# Refining a helical minibinder against a Myroides DUF4303 protein

The starting design was a 77-residue minibinder that laid two helices against its target, a DUF4303 domain-containing protein from Myroides. All structures and outcomes here were computed, and none was measured in an assay.

Target sequence: MNWNDFQNKYQFEEVVYTLTKQSIEIVSKSAIKEERFCSFAFNCSAYNGYVLLSLDTDELNRARKFYPPDWTYEVVDDYIEELRELWGREYEPIEDEYFSIVENLDDQVLFENFTNGFLTSLRKVMARLERDKVLSTYLKTTTDVWTLVTEIDADEEEEERLLEVERQNI

Starting binder: MTKLEQLKEIAQILKNAAKTLDRTYQRLVLHIKENADGDEVDEKLEELREAHSEVAEILWNAKKVVFKMIREEEEKQ

Predicted complex (target, then binder):
């Protein structure tokens, strides 16, 4: 199964978009609803297939903009049980299937194409969320919300460049 | 608890461990950058980063084995 097949079977981009929008709506009704958010990220792993949501409120922390572990809400699911339940129910089956495919890809080119497809799809989703003003519609935000799709070993400049590519294509 | 249920519980433990290790790895990378003096990196911190990477690979391979066992057990049902 290649990435196009996976995307078509699971509707990956639409599922992640919908779950993220639902997650933002849940945050807007939670104990942290009065926070002013300055940053939002997909903190993900193309090796494992997980997608975690990160939010930050520290406008002065721009020097660490590529490092969700320093953000106020490194993994929002840790603070809001309803989000953990939602992603566990709706995303975990997709995450498990993703991993089952990736761990069986012995060809390096096939592996890279599949994992790059995952990351590219997440960048497309983030660009759509920005276009649709999802964060600012439901949350108190700063004027220029920083958004990011990041992995643990990624090149910061390349991550930023690749997200900008998808912003321009949306 | 069935064998399949036990295997799924182990898989969840490994998924959670992998996520935790990735988060601590990101923190370690930040500390390496904050403690660098120009282009010089702390060699002890870099050794810890390499050890984290080795553990991440071990977890990934263990997860592969458990997922295979789950698929085989499901085929028996």
């Amino acid at each position: 199964m290649n990435w196009n097949d996976f995307q078509n079977k699971y509707q990956f981009e639409e599922v992640v978009y919908t779950l993220t929008k639902q997650s933002i709506e849940i945050v807007s009704k939670s104990a942290i609803k009065e926070e002013r958010f300055c940053s939002f990220a997909f903190n993900c792993s193309a090796y494992n297939g997980y997608v975690l949501l990160s939010l930050d409120t520290d406008e002065l922390n721009r020097a660490r903009k590529f490092y969700p572990p320093d953000w106020t809400y490194e993994v929002v699911d840790d603070y809001i049980e309803e989000l953990r339940e939602l992603w566990g129910r709706e995303y975990e089956p997709i995450e498990d299937e993703y991993f089952s495919i990736v761990e069986n890809l012995d060809d390096q080119v096939l592996f890279e194409n599949f994992t790059n497809g995952f990351l590219t799809s997440l960048r497309k989703v983030m660009a759509r969320l920005e276009r649709d003003k999802v964060l600012s519609t439901y949350l108190k935000t700063t004027t220029d919300v920083w958004t990011l799709v990041t992995e643990i070993d990624a090149d910061e400049e390349e991550e930023e460049r690749l997200l900008e590519v998808e912003r321009q294509n949306i | 608890m069935t064998k399949l249920e036990q295997l799924k519980e182990i898989a969840q433990i490994l998924k959670n461990a992998a996520k935790t290790l990735d988060r601590t790895y990101q923190r370690l990378v930040l500390h390496i950058k904050e403690n660098a003096d120009g282009d010089e990196v702390d060699e002890k911190l870099e050794e810890l980063r390499e050890a984290h990477s080795e553990v991440a690979e071990i977890l990934w391979n263990a997860k592969k084995v458990v997922f295979k066992m789950i698929r085989e057990e499901e085929e028996k049902q």

Helix 1 ran across target Tyr50, Ile152, Pro69 and Tyr67. Near its middle, binder Asp22 hydrogen-bonded to target Tyr50, and binder Gln26 to target Asn43. Helix 2 gathered its Trp60, Lys63 and Phe67 around target Phe99, while basic side chains on both helices met target acids. Each trial mutated the working design, the best binder so far, and was judged against it.

## The middle of helix 1 and its flanks

Trial 1 changed aspartate 22 and arginine 23 to isoleucine, tyrosine 25 to aspartate and phenylalanine 67 to tryptophan, and was computed to be strongly unfavorable. No reliable pose emerged. The isoleucines could not supply the former hydrogen bond to target Tyr50 or the salt bridges to target Glu74 and Asp78, although any of the mutations might have been responsible.

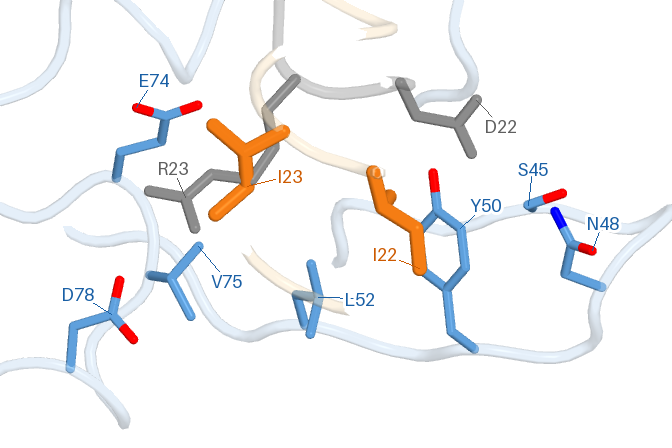
Binder aspartate 22 and arginine 23 to isoleucine near target Tyr50, Glu74 and Asp78, with old side chains gray, new ones orange and target residues blue. Dashes in these pictures mark polar contacts in a single prediction; only those that persist from model to model count as bonds in the text.

Trial 2 combined tyrosine 25 to lysine, glutamate 34 to glutamine, glutamate 47 to isoleucine and arginine 71 to lysine. It was computed to be neutral and was not kept. Binder Lys25 still lay against target Ile152 and replaced a hydrogen bond to target Asp153 with a salt bridge. Bridges to target Arg64 and Glu103 disappeared, but so did a close approach of like charges at target Asp70, so gains and losses may have canceled.

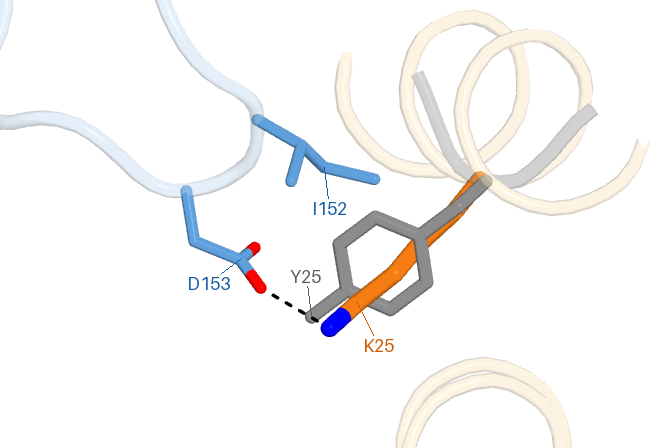
Binder tyrosine 25 to lysine, beside target Ile152 and Asp153.

In trial 3, glutamine 26 to proline, valine 29 to isoleucine and lysine 63 to tryptophan were computed to be highly unfavorable. The binder could not be placed with confidence. The side chains that had hydrogen-bonded to target Asn43 and Asn48 were gone, and proline, lacking a backbone amide hydrogen, may also have disturbed helix 1.

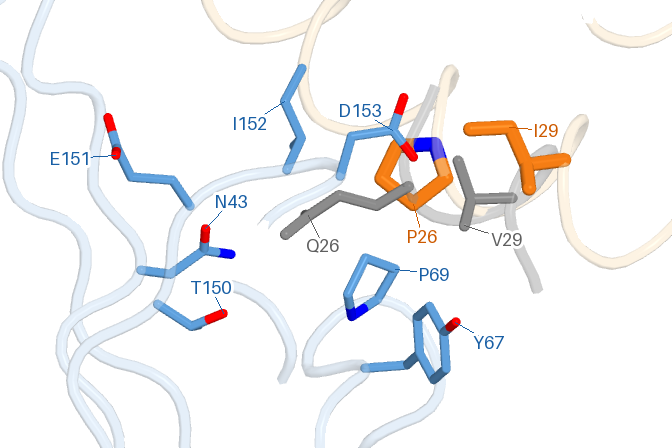
Binder glutamine 26 to proline and valine 29 to isoleucine, near target Asn43, Tyr67 and Pro69.

Tyrosine 25 to asparagine, leucine 30 to isoleucine and lysine 64 to tyrosine made up trial 4, computed to be strongly unfavorable. Binder Tyr64 reached target Phe99, Ser100 and Asn104, but the binder's shorter Asn25 let go of target Ile152 and Asp153, and its Ile30 lost target Arg64. Binder Lys63 also lost its hydrogen bond. The new contacts apparently could not repay these losses.

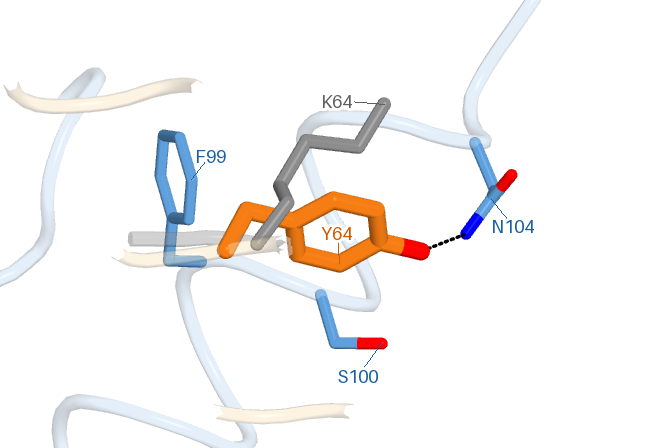
Binder lysine 64 to tyrosine near target Phe99, Ser100 and Asn104, with the old binder overlaid on the new pose.

Trial 5 took alanine 18 to tyrosine, arginine 23 to threonine and tyrosine 25 to histidine, and was computed to be very unfavorable. Threonine could not preserve the bridges to target Glu74 and Asp78, but without a dependable pose the cause stayed unresolved. The starting binder remained the working design.

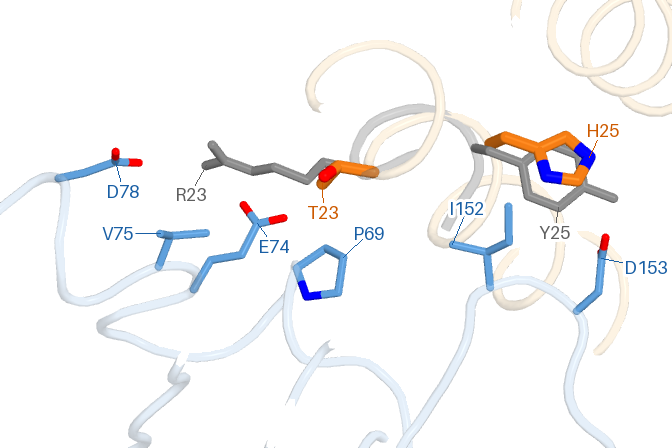
Binder arginine 23 to threonine and tyrosine 25 to histidine, overlaid on the earlier pose near target Glu74, Asp78, Ile152 and Asp153.

## The target's aromatic patches and Pro69

Trial 6 changed lysine 19 to isoleucine, arginine 23 to leucine and tryptophan 60 to phenylalanine. Computed to be favorable, it became the working design. Binder Ile19 gave up a salt bridge to target Glu95, kept target Tyr50 and added target Leu52. Binder Leu23 likewise shed its bridges and rested on target Pro69 and Val75. Binder Phe60 packed against target Tyr47, whose backbone the tryptophan had hydrogen-bonded. Nonpolar side chains probably suited these nonpolar patches, although no mutation was tested alone.

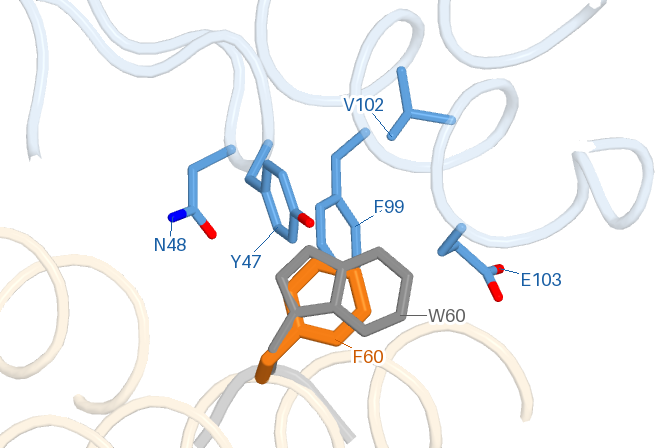
Binder tryptophan 60 to phenylalanine, among target Tyr47, Phe99, Val102 and Glu103.

Arginine 27 to methionine, lysine 63 to arginine and lysine 64 to histidine were computed to be strongly unfavorable in trial 7. Binder Arg27 had hydrogen-bonded to the backbone of target Pro69 and paired with target Asp70 and Glu74, whereas methionine offered only packing. Since binder Arg63 and His64 kept their predecessors' partners, losing Arg27 seemed the likeliest cause.

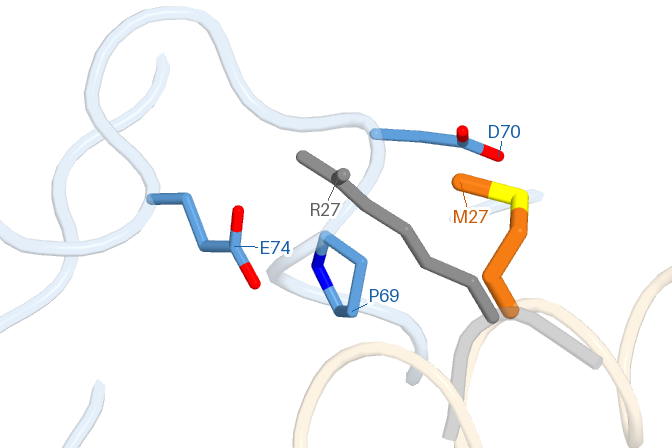
Binder arginine 27 to methionine, beside target Pro69, Asp70 and Glu74.

Trial 8 introduced glutamine 12 to glutamate, leucine 23 back to arginine and glutamate 34 to glutamine, and was computed to be unfavorable. Binder Arg23 recovered its bridges to target Glu74 and Asp78 but left target Pro69, while binder Glu12 put a negative charge near target Glu92. Repulsion, lost packing or both may have outweighed the restored bridges.

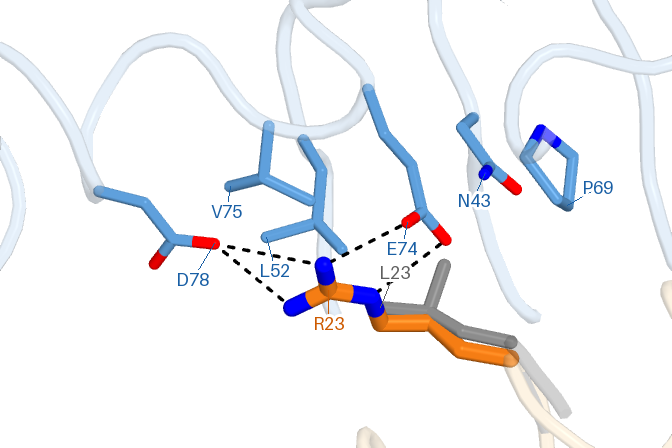
Binder leucine 23 to arginine, near target Pro69, Glu74, Val75 and Asp78.

For trial 9, glutamine 26 to leucine, arginine 27 to tryptophan, and lysines 33 and 63 to tyrosine were computed to be highly unfavorable. All the new side chains touched the target, and binder Trp27 hydrogen-bonded to target Glu74. However, hydrogen bonds to target Asn43, Asn48 and Pro69 vanished, as did salt bridges to target Asp70, Glu74 and Glu156. Packing seemed a poor substitute for these polar pairings.

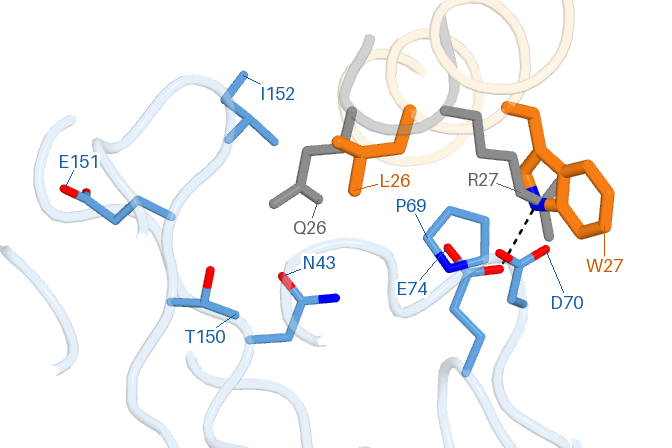
Binder glutamine 26 to leucine and arginine 27 to tryptophan, near target Asn43, Pro69 and Glu74.

## Around target Tyr50, Tyr67 and Phe99

Trial 10 combined aspartate 22 to leucine, tyrosine 25 to alanine, arginine 27 to methionine and phenylalanine 67 to tyrosine. The set was computed to be strongly unfavorable and left the pose uncertain. It removed polar partners of target Tyr50, Asp153 and Glu74 all at once, so the effect of adding a hydroxyl near target Asp96 and Phe99 could not be separated out.

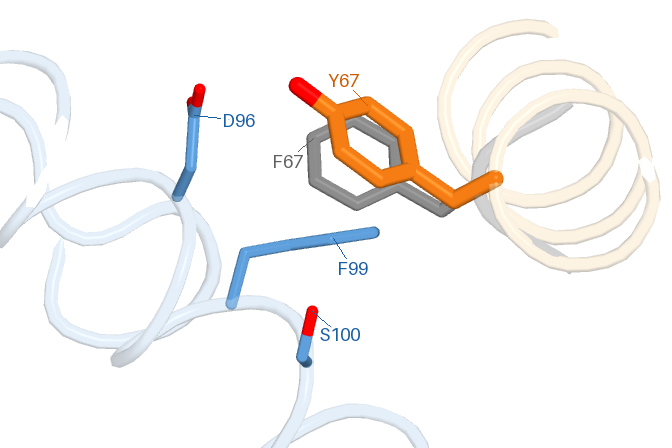
Binder phenylalanine 67 to tyrosine, overlaid on the earlier pose beside target Asp96, Phe99 and Ser100.

In trial 11, aspartate 22 to leucine, leucine 30 to arginine and glutamate 34 to tyrosine were computed to be very unfavorable. No trustworthy placement was found. Besides removing the hydrogen-bond partner of target Tyr50, the set put a positive charge where leucine had touched target Arg64, possibly causing repulsion.

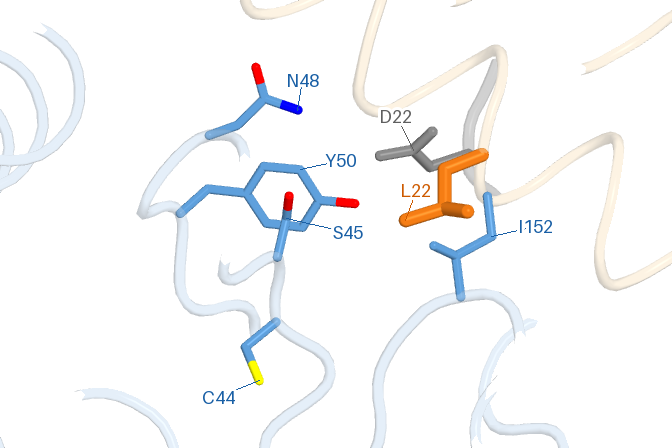
Binder aspartate 22 to leucine, overlaid on the earlier pose near target Asn48, Tyr50 and Ile152.

Valine 29 to tyrosine, leucine 30 to tryptophan, lysine 63 to tyrosine and phenylalanine 67 to valine formed trial 12, computed to be highly unfavorable. The pose was too uncertain to reveal new contacts. Large rings may have crowded target Tyr67, and valine may have been too small to cover target Phe99 as phenylalanine had.

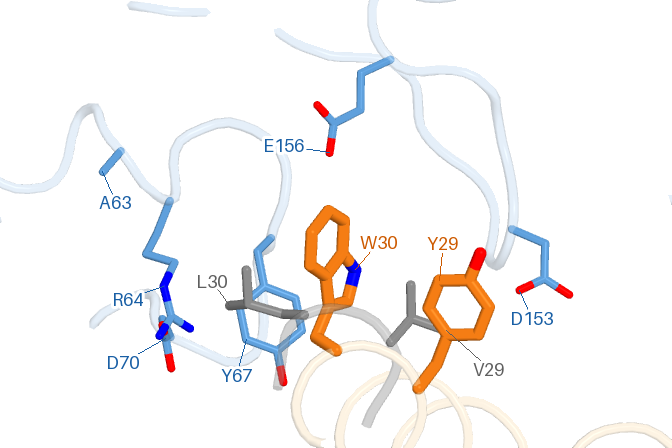
Binder valine 29 to tyrosine and leucine 30 to tryptophan, near target Arg64, Tyr67 and Asp70.

Trial 13 changed isoleucine 19 and aspartate 22 to leucine, glutamine 26 to alanine and arginine 71 to lysine, and was computed to be strongly unfavorable. As in every trial that made binder position 22 nonpolar, no convincing pose survived. That pattern suggested an anchoring role for the hydrogen bond to target Tyr50, although here the partner of target Asn43 was removed too.

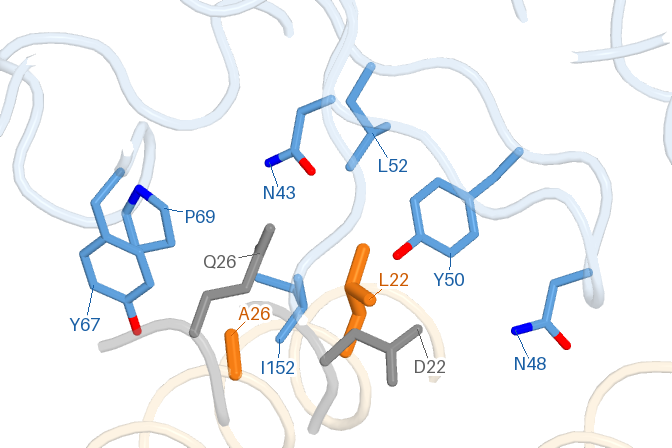
Binder aspartate 22 to leucine and glutamine 26 to alanine, near target Asn43, Tyr50 and Ile152.

## The interface rim and helix 2

Trial 14 brought together alanine 11 to lysine, valine 29 to threonine, glutamate 47 to serine and arginine 49 to histidine. It was computed to be favorable, and all four mutations joined the working design. From positions that had lacked steady contacts, binder Lys11 formed a salt bridge with target Asp96 and binder His49 hydrogen-bonded to target Asp153. Binder Thr29 settled against target Tyr67, which valine had only grazed, while binder Ser47 had no lasting partner. The gain plausibly came from extending the rim while preserving the central hydrogen bonds.

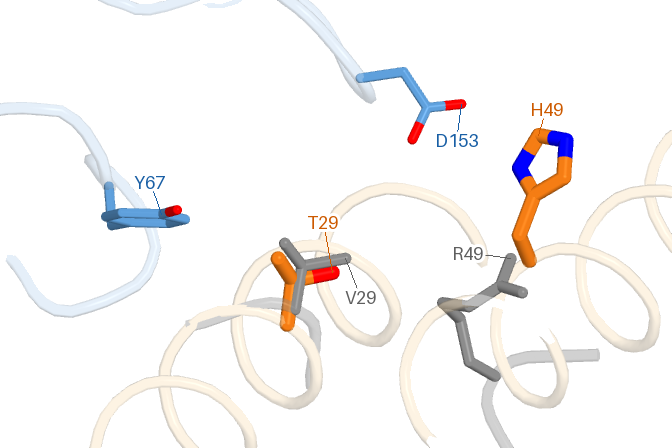
Binder valine 29 to threonine and arginine 49 to histidine, with target Tyr67 and Asp153.

In trial 15, isoleucine 19 to methionine, leucine 30 to tryptophan, glutamate 57 to valine and lysine 63 to threonine were computed to be strongly unfavorable. Binder Met19 kept the same neighbors, and binder Trp30 hydrogen-bonded to target Asp70 but left target Arg64. Binder Thr63 lacked the bond to target Asn48, and the recent contacts of binder Thr29 and His49 disappeared, perhaps because the bulky tryptophan shifted the fit.

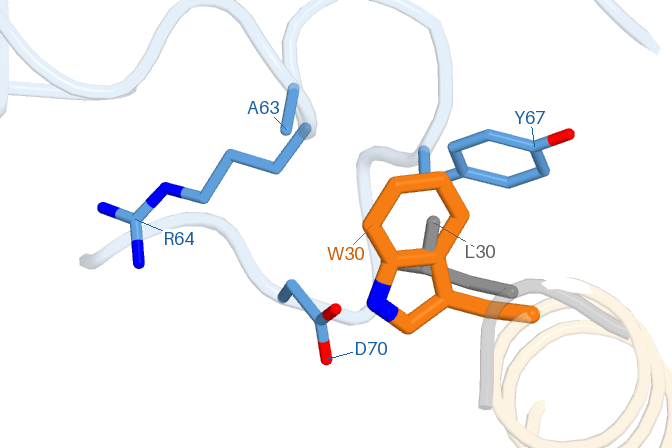
Binder leucine 30 to tryptophan, among target Ala63, Arg64, Tyr67 and Asp70.

Histidine 31 to arginine, glutamate 43 to lysine and glutamate 54 to valine were computed to make little difference in trial 16, and were not retained. Binder Arg31 gained a salt bridge to target Asp70, while the other two positions still made no steady contact. The contacts did not explain why the extra bridge brought no benefit.

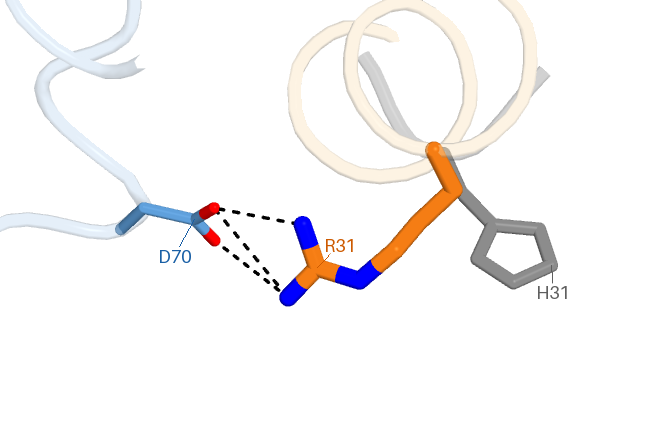
Binder histidine 31 to arginine, beside target Asp70.

Trial 17 took isoleucine 19 to leucine, phenylalanine 60 to arginine and lysine 63 to glutamine, and was computed to be unfavorable. Binder Leu19 kept isoleucine's partners. Binder Arg60 hydrogen-bonded to target Tyr47 and Asn48 and paired with target Glu103, but lost target Val102, while binder Gln63 dropped the bond to target Asn48. The added polar contacts may not have covered the cost of placing a charge against a largely nonpolar patch.

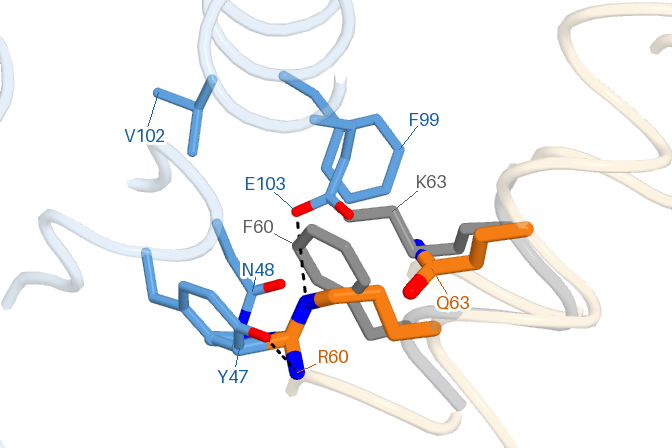
Binder phenylalanine 60 to arginine and lysine 63 to glutamine, near target Tyr47, Asn48, Phe99 and Glu103.

Trial 18 changed tyrosine 25 to methionine, histidine 31 to arginine and lysine 44 to alanine. It was computed to be about neutral, leaving the working design unchanged. Binder Met25 held target Ile152 but lost target Asp153, binder Arg31 again bridged to target Asp70, and binder Ala44 stayed out of steady contact. As in trial 2, a long side chain reaching target Ile152 appeared adequate.

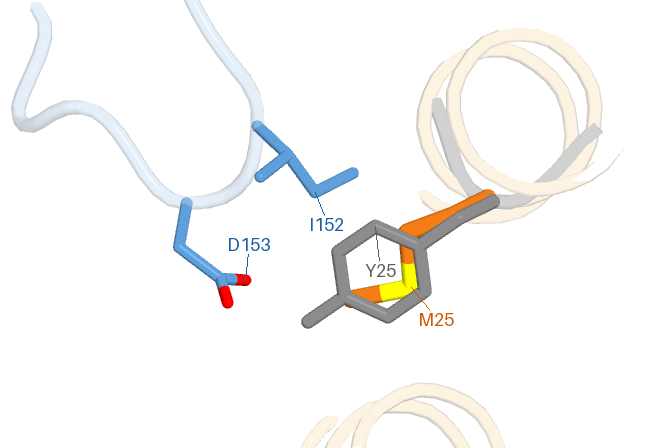
Binder tyrosine 25 to methionine, beside target Ile152 and Asp153.

## The whole interface

The best design came from trial 14 and also carried the mutations of trial 6. It was computed to be far more favorable than the start, with a confidently predicted interface.

Final binder: MTKLEQLKEIKQILKNAAITLDLTYQRLTLHIKENADGDEVDEKLESLHEAHSEVAEILFNAKKVVFKMIREEEEKQ

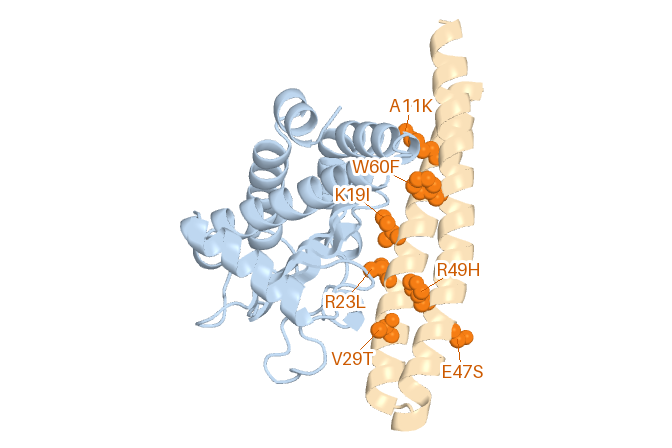
The final complex, with the target pale blue, the binder pale orange and side chains that differ from the start as orange spheres.

Because mutations always came in groups, preferences at single positions remained inferences. The predictions favored aliphatic side chains at binder positions 19, 23 and 30, against target Tyr50, Pro69 and Tyr67 respectively, and phenylalanines at binder positions 60 and 67 around target Phe99. Binder position 25 seemed to need enough reach to cover target Ile152.

Among these, the predictions favored specific polar partners: binder Asp22 for target Tyr50, binder Gln26 for target Asn43, binder Arg27 for target Pro69 and Glu74, and binder Lys63 for target Asn48. At the rim, they favored binder Lys11 and Lys15 facing the acids around target Asp96, binder Thr29 on target Tyr67 and binder His49 bonding to target Asp153, although an extra salt bridge did not guarantee a gain. They weighed against replacing the polar partners with nonpolar side chains, putting proline in helix 1, adding bulk at binder position 30 or charge at 60, and placing an acid near target Glu92.